Side-chain substitutions in a nanobody directed at a Pantoea cupin domain-containing protein

The target is a cupin domain-containing protein from Pantoea, or possibly one domain of it: MKPVLFTAQQQQDLSPWEPIASPLSEPCSMHRAAETEIAQYPGTSMGIWDCTPGIWRRGLMQREYCYFLSGHCFFTPDGGETLEIKAGDSIFFPQQTHGTWDVRETVRKAFFIMGDQPV

The starting binder is a nanobody (VHH) of 122 residues: QVQLQESGGGSVQAGGSLKLSCAASGRTFSRITMGWFRQAPGQDREFVATILSNGGTYYADSVKGRFTISRDNAKNTGYLQMNSLKPEDTAVYYCAAVSGHSSPLASDYKYWGQGTQVTVSS

Modelled complex:
Amino acid sequence: MKPVLFTAQQQQDLSPWEPIASPLSEPCSMHRAAETEIAQYPGTSMGIWDCTPGIWRRGLMQREYCYFLSGHCFFTPDGGETLEIKAGDSIFFPQQTHGTWDVRETVRKAFFIMGDQPV
Amino acid sequence: QVQLQESGGGSVQAGGSLKLSCAASGRTFSRITMGWFRQAPGQDREFVATILSNGGTYYADSVKGRFTISRDNAKNTGYLQMNSLKPEDTAVYYCAAVSGHSSPLASDYKYWGQGTQVTVSS
Repeated sequence: MKPVLFTAQQQQDLSPWEPIASPLSEPCSMHRAAETEIAQYPGTSMGIWDCTPGIWRRGLMQREYCYFLSGHCFFTPDGGETLEIKAGDSIFFPQQTHGTWDVRETVRKAFFIMGDQPV
Repeated sequence: QVQLQESGGGSVQAGGSLKLSCAASGRTFSRITMGWFRQAPGQDREFVATILSNGGTYYADSVKGRFTISRDNAKNTGYLQMNSLKPEDTAVYYCAAVSGHSSPLASDYKYWGQGTQVTVSS
């Protein structure tokens, strides 16, 4: 098995902006990503993700580590305390995390999604 | 807008197989997550399987080992291979889609097909 390099140039190959699926605010947050799969670990990927301001609902199937490069947002897990996230912060999401994002300033995060099977 | 059209439903005897297809058309997505849900009469719609934009697959416990989800990214078409079918698999099967990552919650899917009937007789 070999290391997988995700270069800065590959990270600039972002998908088109698209609206968030479950918005709670207007104007709707827009998001985009550049992502590379780790073929030897199915369902595992790493990438860059941008999201514009807005409030929206999100369920995360997979365990995910994020490092926030820029922006300002809050995440409130269902039944939990609101977490404030600023540039330089990291966050780990357990699988099947459900909650609400409140993006105040356009965020960019580096993410690592860990493949596994849901139970 | 994205439009989803299911096909491949029908009637089979228990132990049989069917393959469902879900063709996406309309606005092109660079990355999509596709899911299958089902609803039997008098029951709530339940999650069946999903294939995430990064290729990850997830199944409801009731179908794990019997059903296989796959897709052809070039055609924005998803497939559900259903093997070892049981009478309790009888339902209308719905395809759903969304851009980016998603979960087994129906509320996370933006686009829905009209459904295809699957009937499994004992």

The site spans strands and loops of the target, and includes the acidic Glu18, Glu35 and Glu37, the stretch from Arg57 to Gln62, and His98. At the start, the binder's CDR2 loop contacts target Gly43, Ser45, Met61, Gln62 and Asp116, while its CDR3 reaches Glu18, Glu35, Arg58, Met61 and His98, among others. Numbering is sequential along each chain and follows no antibody scheme.

Every structure and binding outcome described here is computed rather than measured. Each variant is built on, and compared with, the best design so far, called the reference.

1. With L52I and Y58H, predicted affinity is lower than for the starting design. In the reference, binder Leu52 rests against target Gln62, while binder Tyr58 lies against Met61, Gln62 and Asp116 and hydrogen-bonds to Gln62 and Asp116. The shorter histidine may not span this patch, but the variant cannot be placed reliably, and isoleucine's altered branching could also matter.

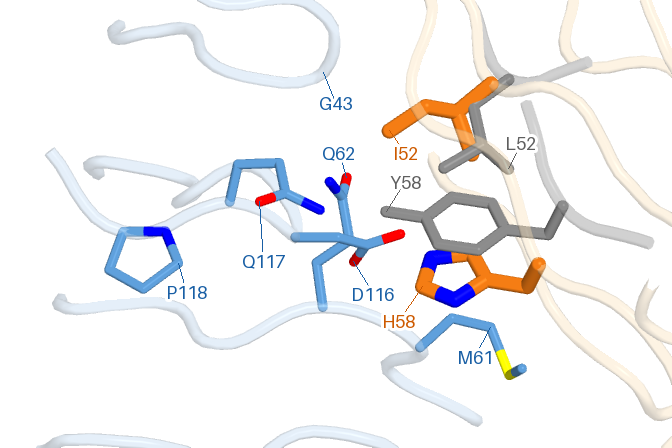
Y58H and L52I near target Met61, Gln62 and Asp116, with old side chains gray, new ones orange and target residues blue. These views use one predicted model apiece and draw its polar contacts as dashes; a bond that most other predictions lack is treated as absent in the text.

2. The variant carrying S102L and P104E scores below the reference. Binder Ser102 only grazes target Arg58, Gly59 and Met61, and binder Pro104 sits against Met61. Larger side chains may crowd this part of CDR3, although there is no dependable model of the complex to confirm it.

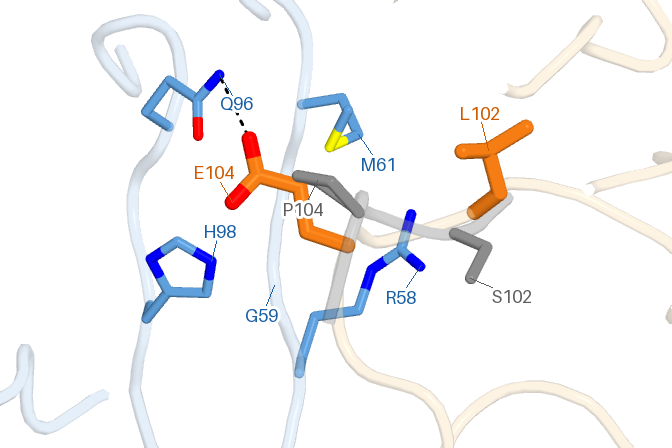
S102L and P104E beside target Arg58, Gly59, Met61 and His98.

3. With S103G and P104D, the modelled interface improves, and this variant becomes the reference. Binder Gly103 largely gives up serine's contact with target Gly59 and Met61. Asp104 keeps proline's contact with Met61 and adds packing and a hydrogen bond with target His98. The binder shifts, gaining a bond from its Ser102 backbone to target Arg58 while losing some CDR2 contacts with Ser45 and Gln62. Glycine's flexibility may help the carboxylate reach its partner, but neither substitution is isolated.

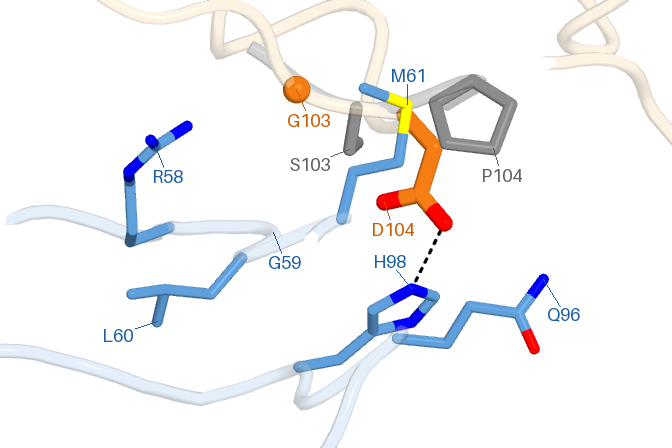
P104D and S103G beside target Gly59, Met61, Gln96 and His98.

4. Combining R27Y with Y109R makes predicted affinity far lower. Binder Arg27 forms a salt bridge with target Glu18, which tyrosine cannot reproduce, whereas binder Tyr109 scarcely reaches target Ala21. No reliable binding arrangement emerges, so the lost charge pair and a disturbed CDR3 both remain possible causes.

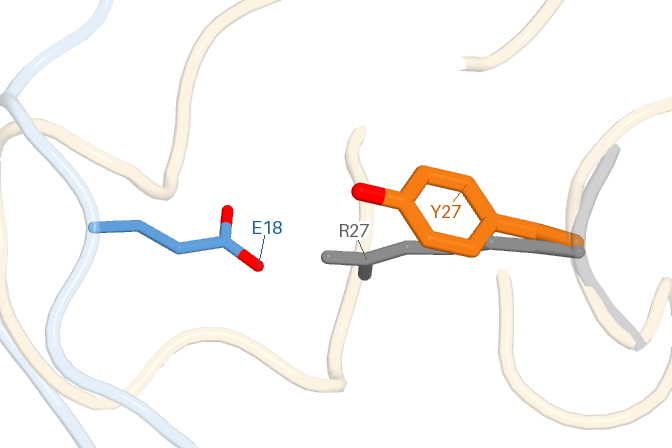
R27Y near target Glu18, with the variant laid onto the earlier design's pose.

5. H101N with D104P scores about level with the reference and is not retained. Binder His101 lies against target Phe111 and Ile113; Asn101 keeps the Ile113 contact and hydrogen-bonds to Gln62 and, through its backbone, Arg58. The restored Pro104 touches target Met61 and His98 without aspartate's hydrogen bond, and the binder shifts. Gains and losses may cancel, or Asp104 may contribute little by itself.

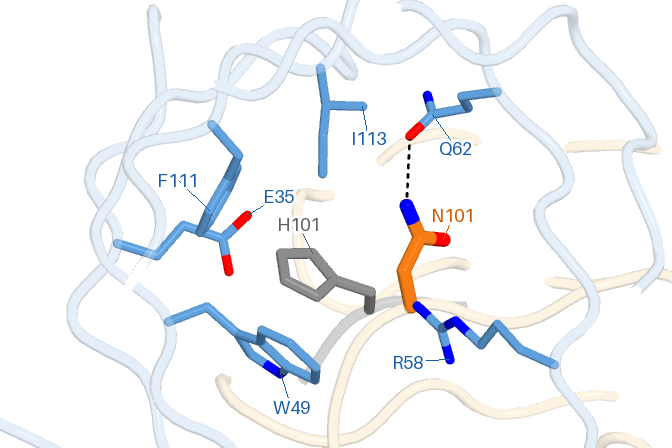
H101N among target Arg58, Gln62, Phe111 and Ile113.

6. T50I leaves predicted affinity essentially unchanged, and the reference stands. Threonine and isoleucine at this CDR2 position both contact target Met61, suggesting that either branched side chain suffices. A salt bridge appears between binder Arg31 and target Glu35 without evident benefit.

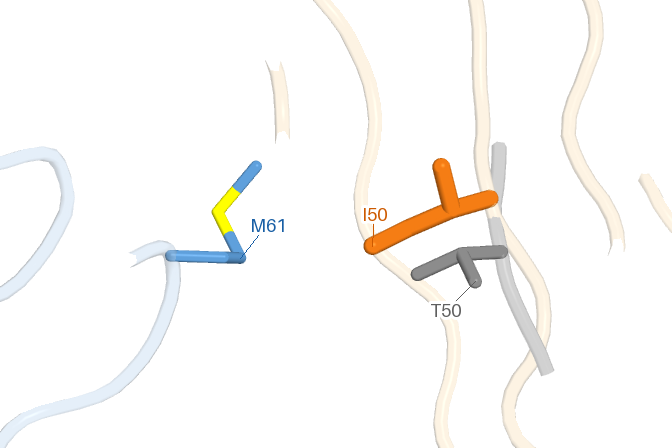
T50I next to target Met61.

7. The variant with F29Y and S53K is predicted to bind more tightly, and both substitutions are carried forward. In CDR2, Ser53 has no persistent partner, whereas Lys53 forms a salt bridge with target Glu35. Neither aromatic residue at CDR1 position 29 contacts the target steadily. A long, positive side chain reaching an acidic patch is the likelier explanation, though it is not tested alone.

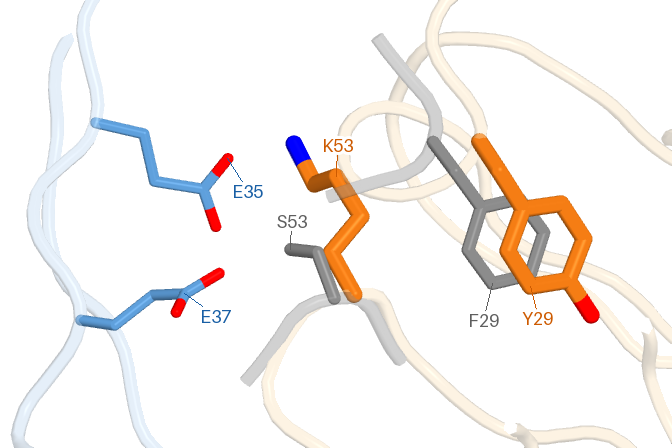
S53K and F29Y with target Glu35 and Glu37.

8. T33S is superior by the score and joins the reference. Neither threonine nor serine at this CDR1 position makes lasting contact with the target. Elsewhere, binder Tyr29 now meets target Pro16 and binder Leu52 meets Met61 and Gln62, while binder Thr50 leaves Met61. The benefit appears indirect: removing a methyl group may let the neighbouring loops settle differently.

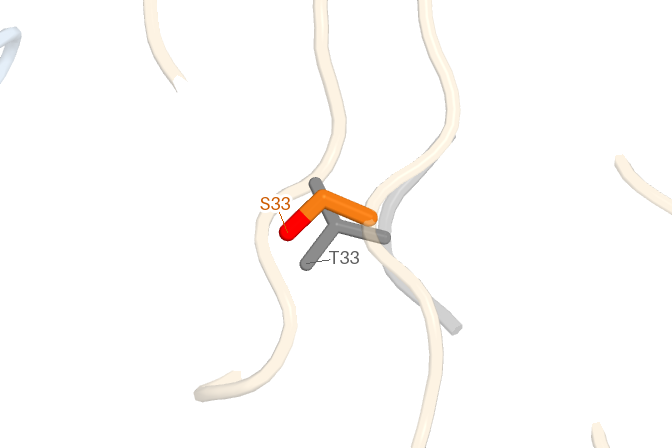
T33S, with no target residue close enough to be drawn.

9. H101Y together with K110A is inferior by the score. Binder Tyr101 preserves histidine's hydrogen bond to target Glu35 and its packing against Glu35 and Ile113, and adds a bond to Ser45. Binder Ala110 contacts target Ala21, as lysine does. These contacts do not explain the decline.

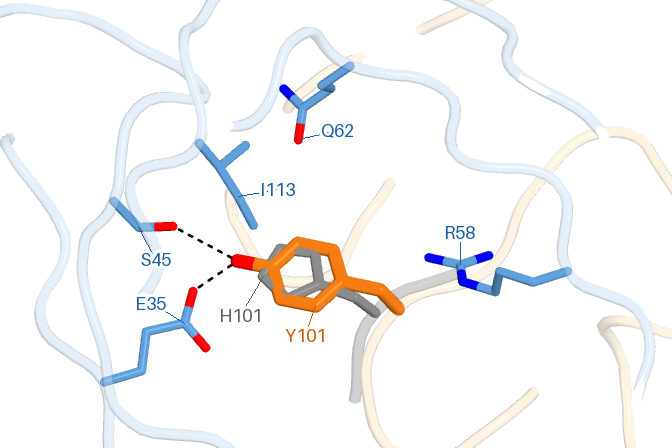
H101Y among target Glu35, Ser45 and Ile113.

10. D108E makes no appreciable difference to predicted affinity, so aspartate stays. Either acid at this CDR3 position forms a salt bridge with target Arg58 and a hydrogen bond to the Gly59 backbone. The longer glutamate adds packing against Arg58, while binder Leu52 and Lys110 lose contact with target Met61 and Ala21, respectively. The carboxylate seems to work at either length.

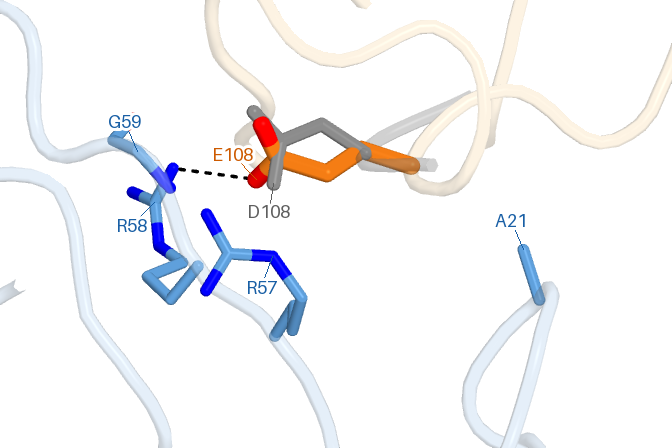
D108E beside target Ala21, Arg57, Arg58 and Gly59.

11. With G56A and Y109R, the design scores far below the reference. Binder Gly56 only brushes target Gly43 and Gln62, as binder Tyr109 does Ala21 and Ser22, and the variant finds no trustworthy placement. Y109R also accompanies the large decline in variant 4, hinting that the tyrosine supports the shape of CDR3. Alanine could nonetheless strain CDR2 where glycine fits.

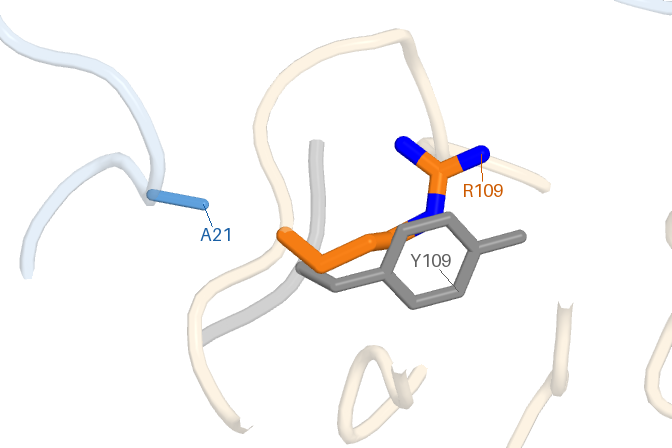
Y109R near target Ala21.

12. The modelled interface deteriorates with L105D. Binder Leu105 nestles against target Arg58, Gly59 and His98, whereas Asp105 makes only marginal contact with Arg57. Binder Asp104 also loses its packing against His98, and binder Asp108 its salt bridge with Arg58. This single substitution suggests that the position needs nonpolar bulk, even though nearby arginines might seem to invite an acid.

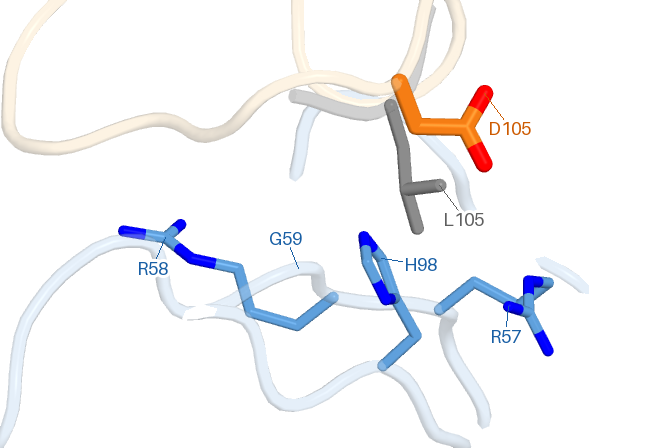
L105D beside target Arg57, Arg58, Gly59 and His98.

13. S99G and D104G yield a variant predicted to bind more weakly. Binder Gly99 loses serine's hydrogen bond to target Glu18. Gly104 exchanges aspartate's packing against target Met61 and His98, and its bonds to Gln96 and His98, for a main-chain bond with Gly59. Lost side-chain interactions and a more flexible CDR3 are plausible causes, and the cost cannot be assigned to either position.

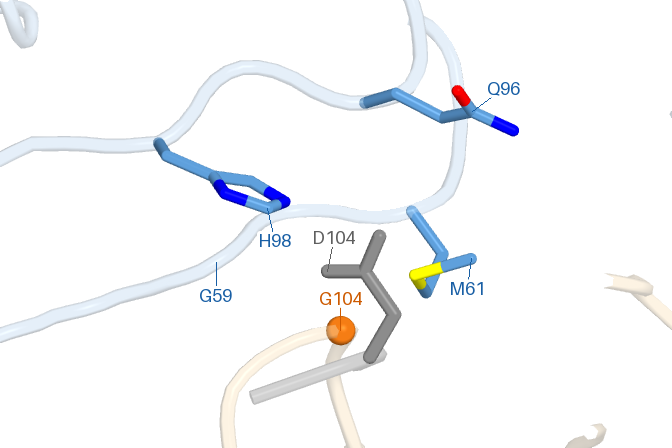
D104G beside target Gly59, Met61, Gln96 and His98.

14. When S30A is paired with G103Q, predicted affinity is much lower. Binder Ser30 makes only glancing contact with target Ser15, as binder Gly103 does with Arg58, Gly59 and Met61. The variant's position on the target is uncertain. Since serine and glycine both fit at 103, glutamine may be too large, although S30A could contribute.

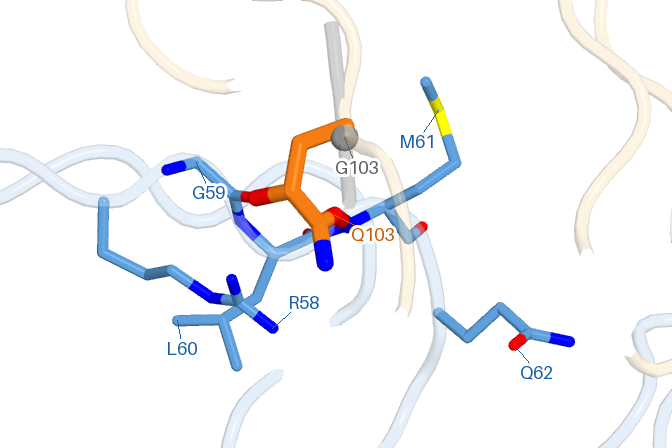
G103Q near target Arg58, Gly59, Met61 and Gln62.

15. N54V with D108E scores below the reference. Binder Asn54 hydrogen-bonds to target Ser45, Gln62 and the Gly43 backbone. Val54 retains packing against Glu37 and Gly43 and bonds to Gly43 through its main chain, but its side chain cannot hydrogen-bond. Binder Glu108 keeps the salt bridge with target Arg58. Because D108E alone is neutral in variant 10, losing asparagine's amide is the probable cause.

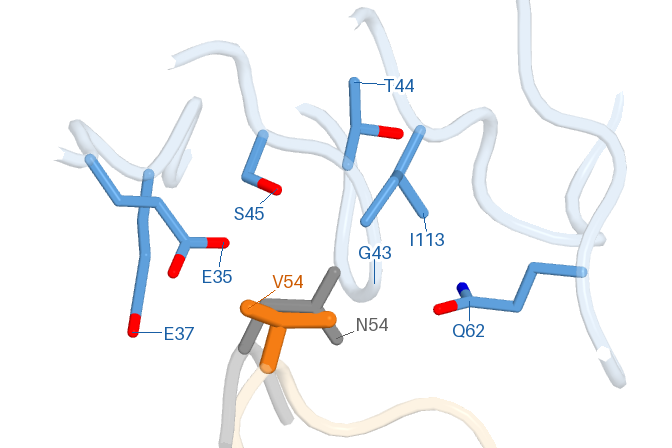
N54V among target Glu37, Gly43, Ser45 and Gln62.

16. With H101Y and K110H, the modelled interface deteriorates sharply. Binder Tyr101 loses histidine's contacts with target Glu35 and Ile113 and merely skims Arg58, while binder His110 maintains the contact with Ala21. The same tyrosine stays engaged in variant 9, so simple exclusion of the larger ring is an insufficient explanation; its fit may depend on residue 110.

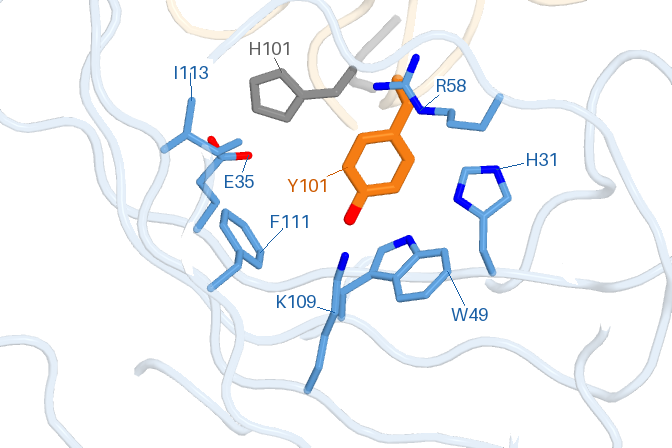
H101Y with target Glu35, Arg58, Phe111 and Ile113.

17. The combination of H101S and K110W is far inferior by the score. Binder Ser101 still touches target Ile113 and bonds to Arg58, but loses Glu35. Binder Trp110 leaves Ala21 for target His31, Arg32, Ala33 and Trp49. The binder shifts, and its Tyr29, Leu52 and Asn54 lose contacts with target Pro16, Met61 and Ser45, respectively. The indole's new contacts may come at the expense of the established fit, though the serine could be equally responsible.

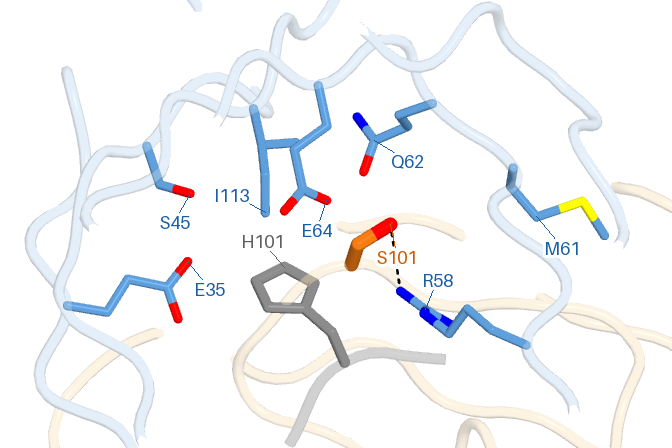
H101S among target Glu35, Ser45, Arg58 and Ile113.

18. The variant bearing Y58L and L105P is predicted to bind far more weakly. In the reference, binder Tyr58 covers target Met61, Gln62 and Asp116 and hydrogen-bonds to Gln62, while binder Leu105 covers Arg58, Gly59 and His98. Leucine lacks tyrosine's ring and hydroxyl, and proline shortens the side chain and constrains the backbone. Both patches may suffer, but the complex is too uncertain to show how.

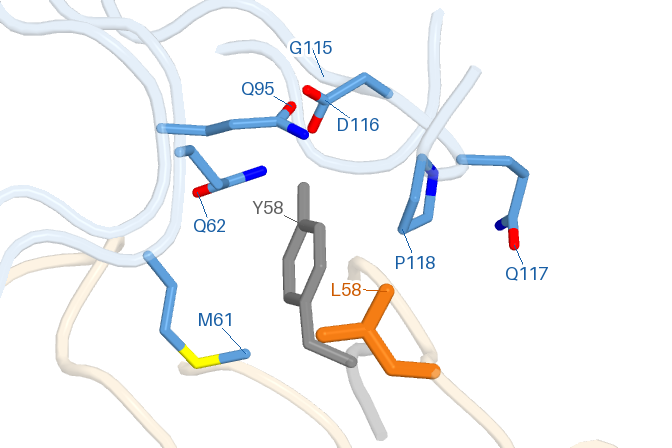
Y58L beside target Met61, Gln62 and Asp116.

The best design overall is variant 8, which carries F29Y, T33S, S53K, S103G and P104D. It scores far above the starting design, and its interface is predicted with moderate confidence.

Its sequence is: QVQLQESGGGSVQAGGSLKLSCAASGRTYSRISMGWFRQAPGQDREFVATILKNGGTYYADSVKGRFTISRDNAKNTGYLQMNSLKPEDTAVYYCAAVSGHSGDLASDYKYWGQGTQVTVSS

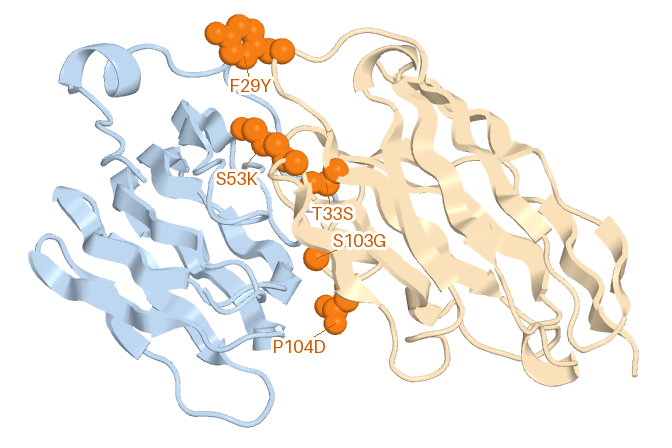
The whole final complex, with the target pale blue, the binder pale orange and side chains that differ from the start as orange spheres.

The predictions favor a binder whose CDR2 and CDR3 surround target Met61 and supply polar partners on either side. In CDR2, this means Leu52 and the aromatic Tyr58 against target Met61 and Gln62, a positive residue at 53 facing Glu35, and an amide at 54 bonding to Gly43, Ser45 and Gln62. In CDR1, serine is preferred to threonine at 33, apparently for indirect reasons.

In CDR3, the clearest preference is for nonpolar leucine over aspartate at 105, against target Arg58, Gly59 and His98, while either acid at 108 can pair with Arg58. Less certainly, because the evidence comes from paired substitutions, the predictions favor a hydroxyl at 99 for target Glu18, histidine at 101 between Glu35 and Ile113, and glycine at 103 followed by aspartate at 104 for Gln96 and His98.

The same paired evidence weighs against larger side chains at binder positions 101 to 103, a nonpolar residue at 54, and replacing Tyr58 or putting arginine in place of Tyr109. Added contacts alone do not ensure higher predicted affinity, and even residues that hardly meet the target should be changed with care, since they may hold the loops in shape.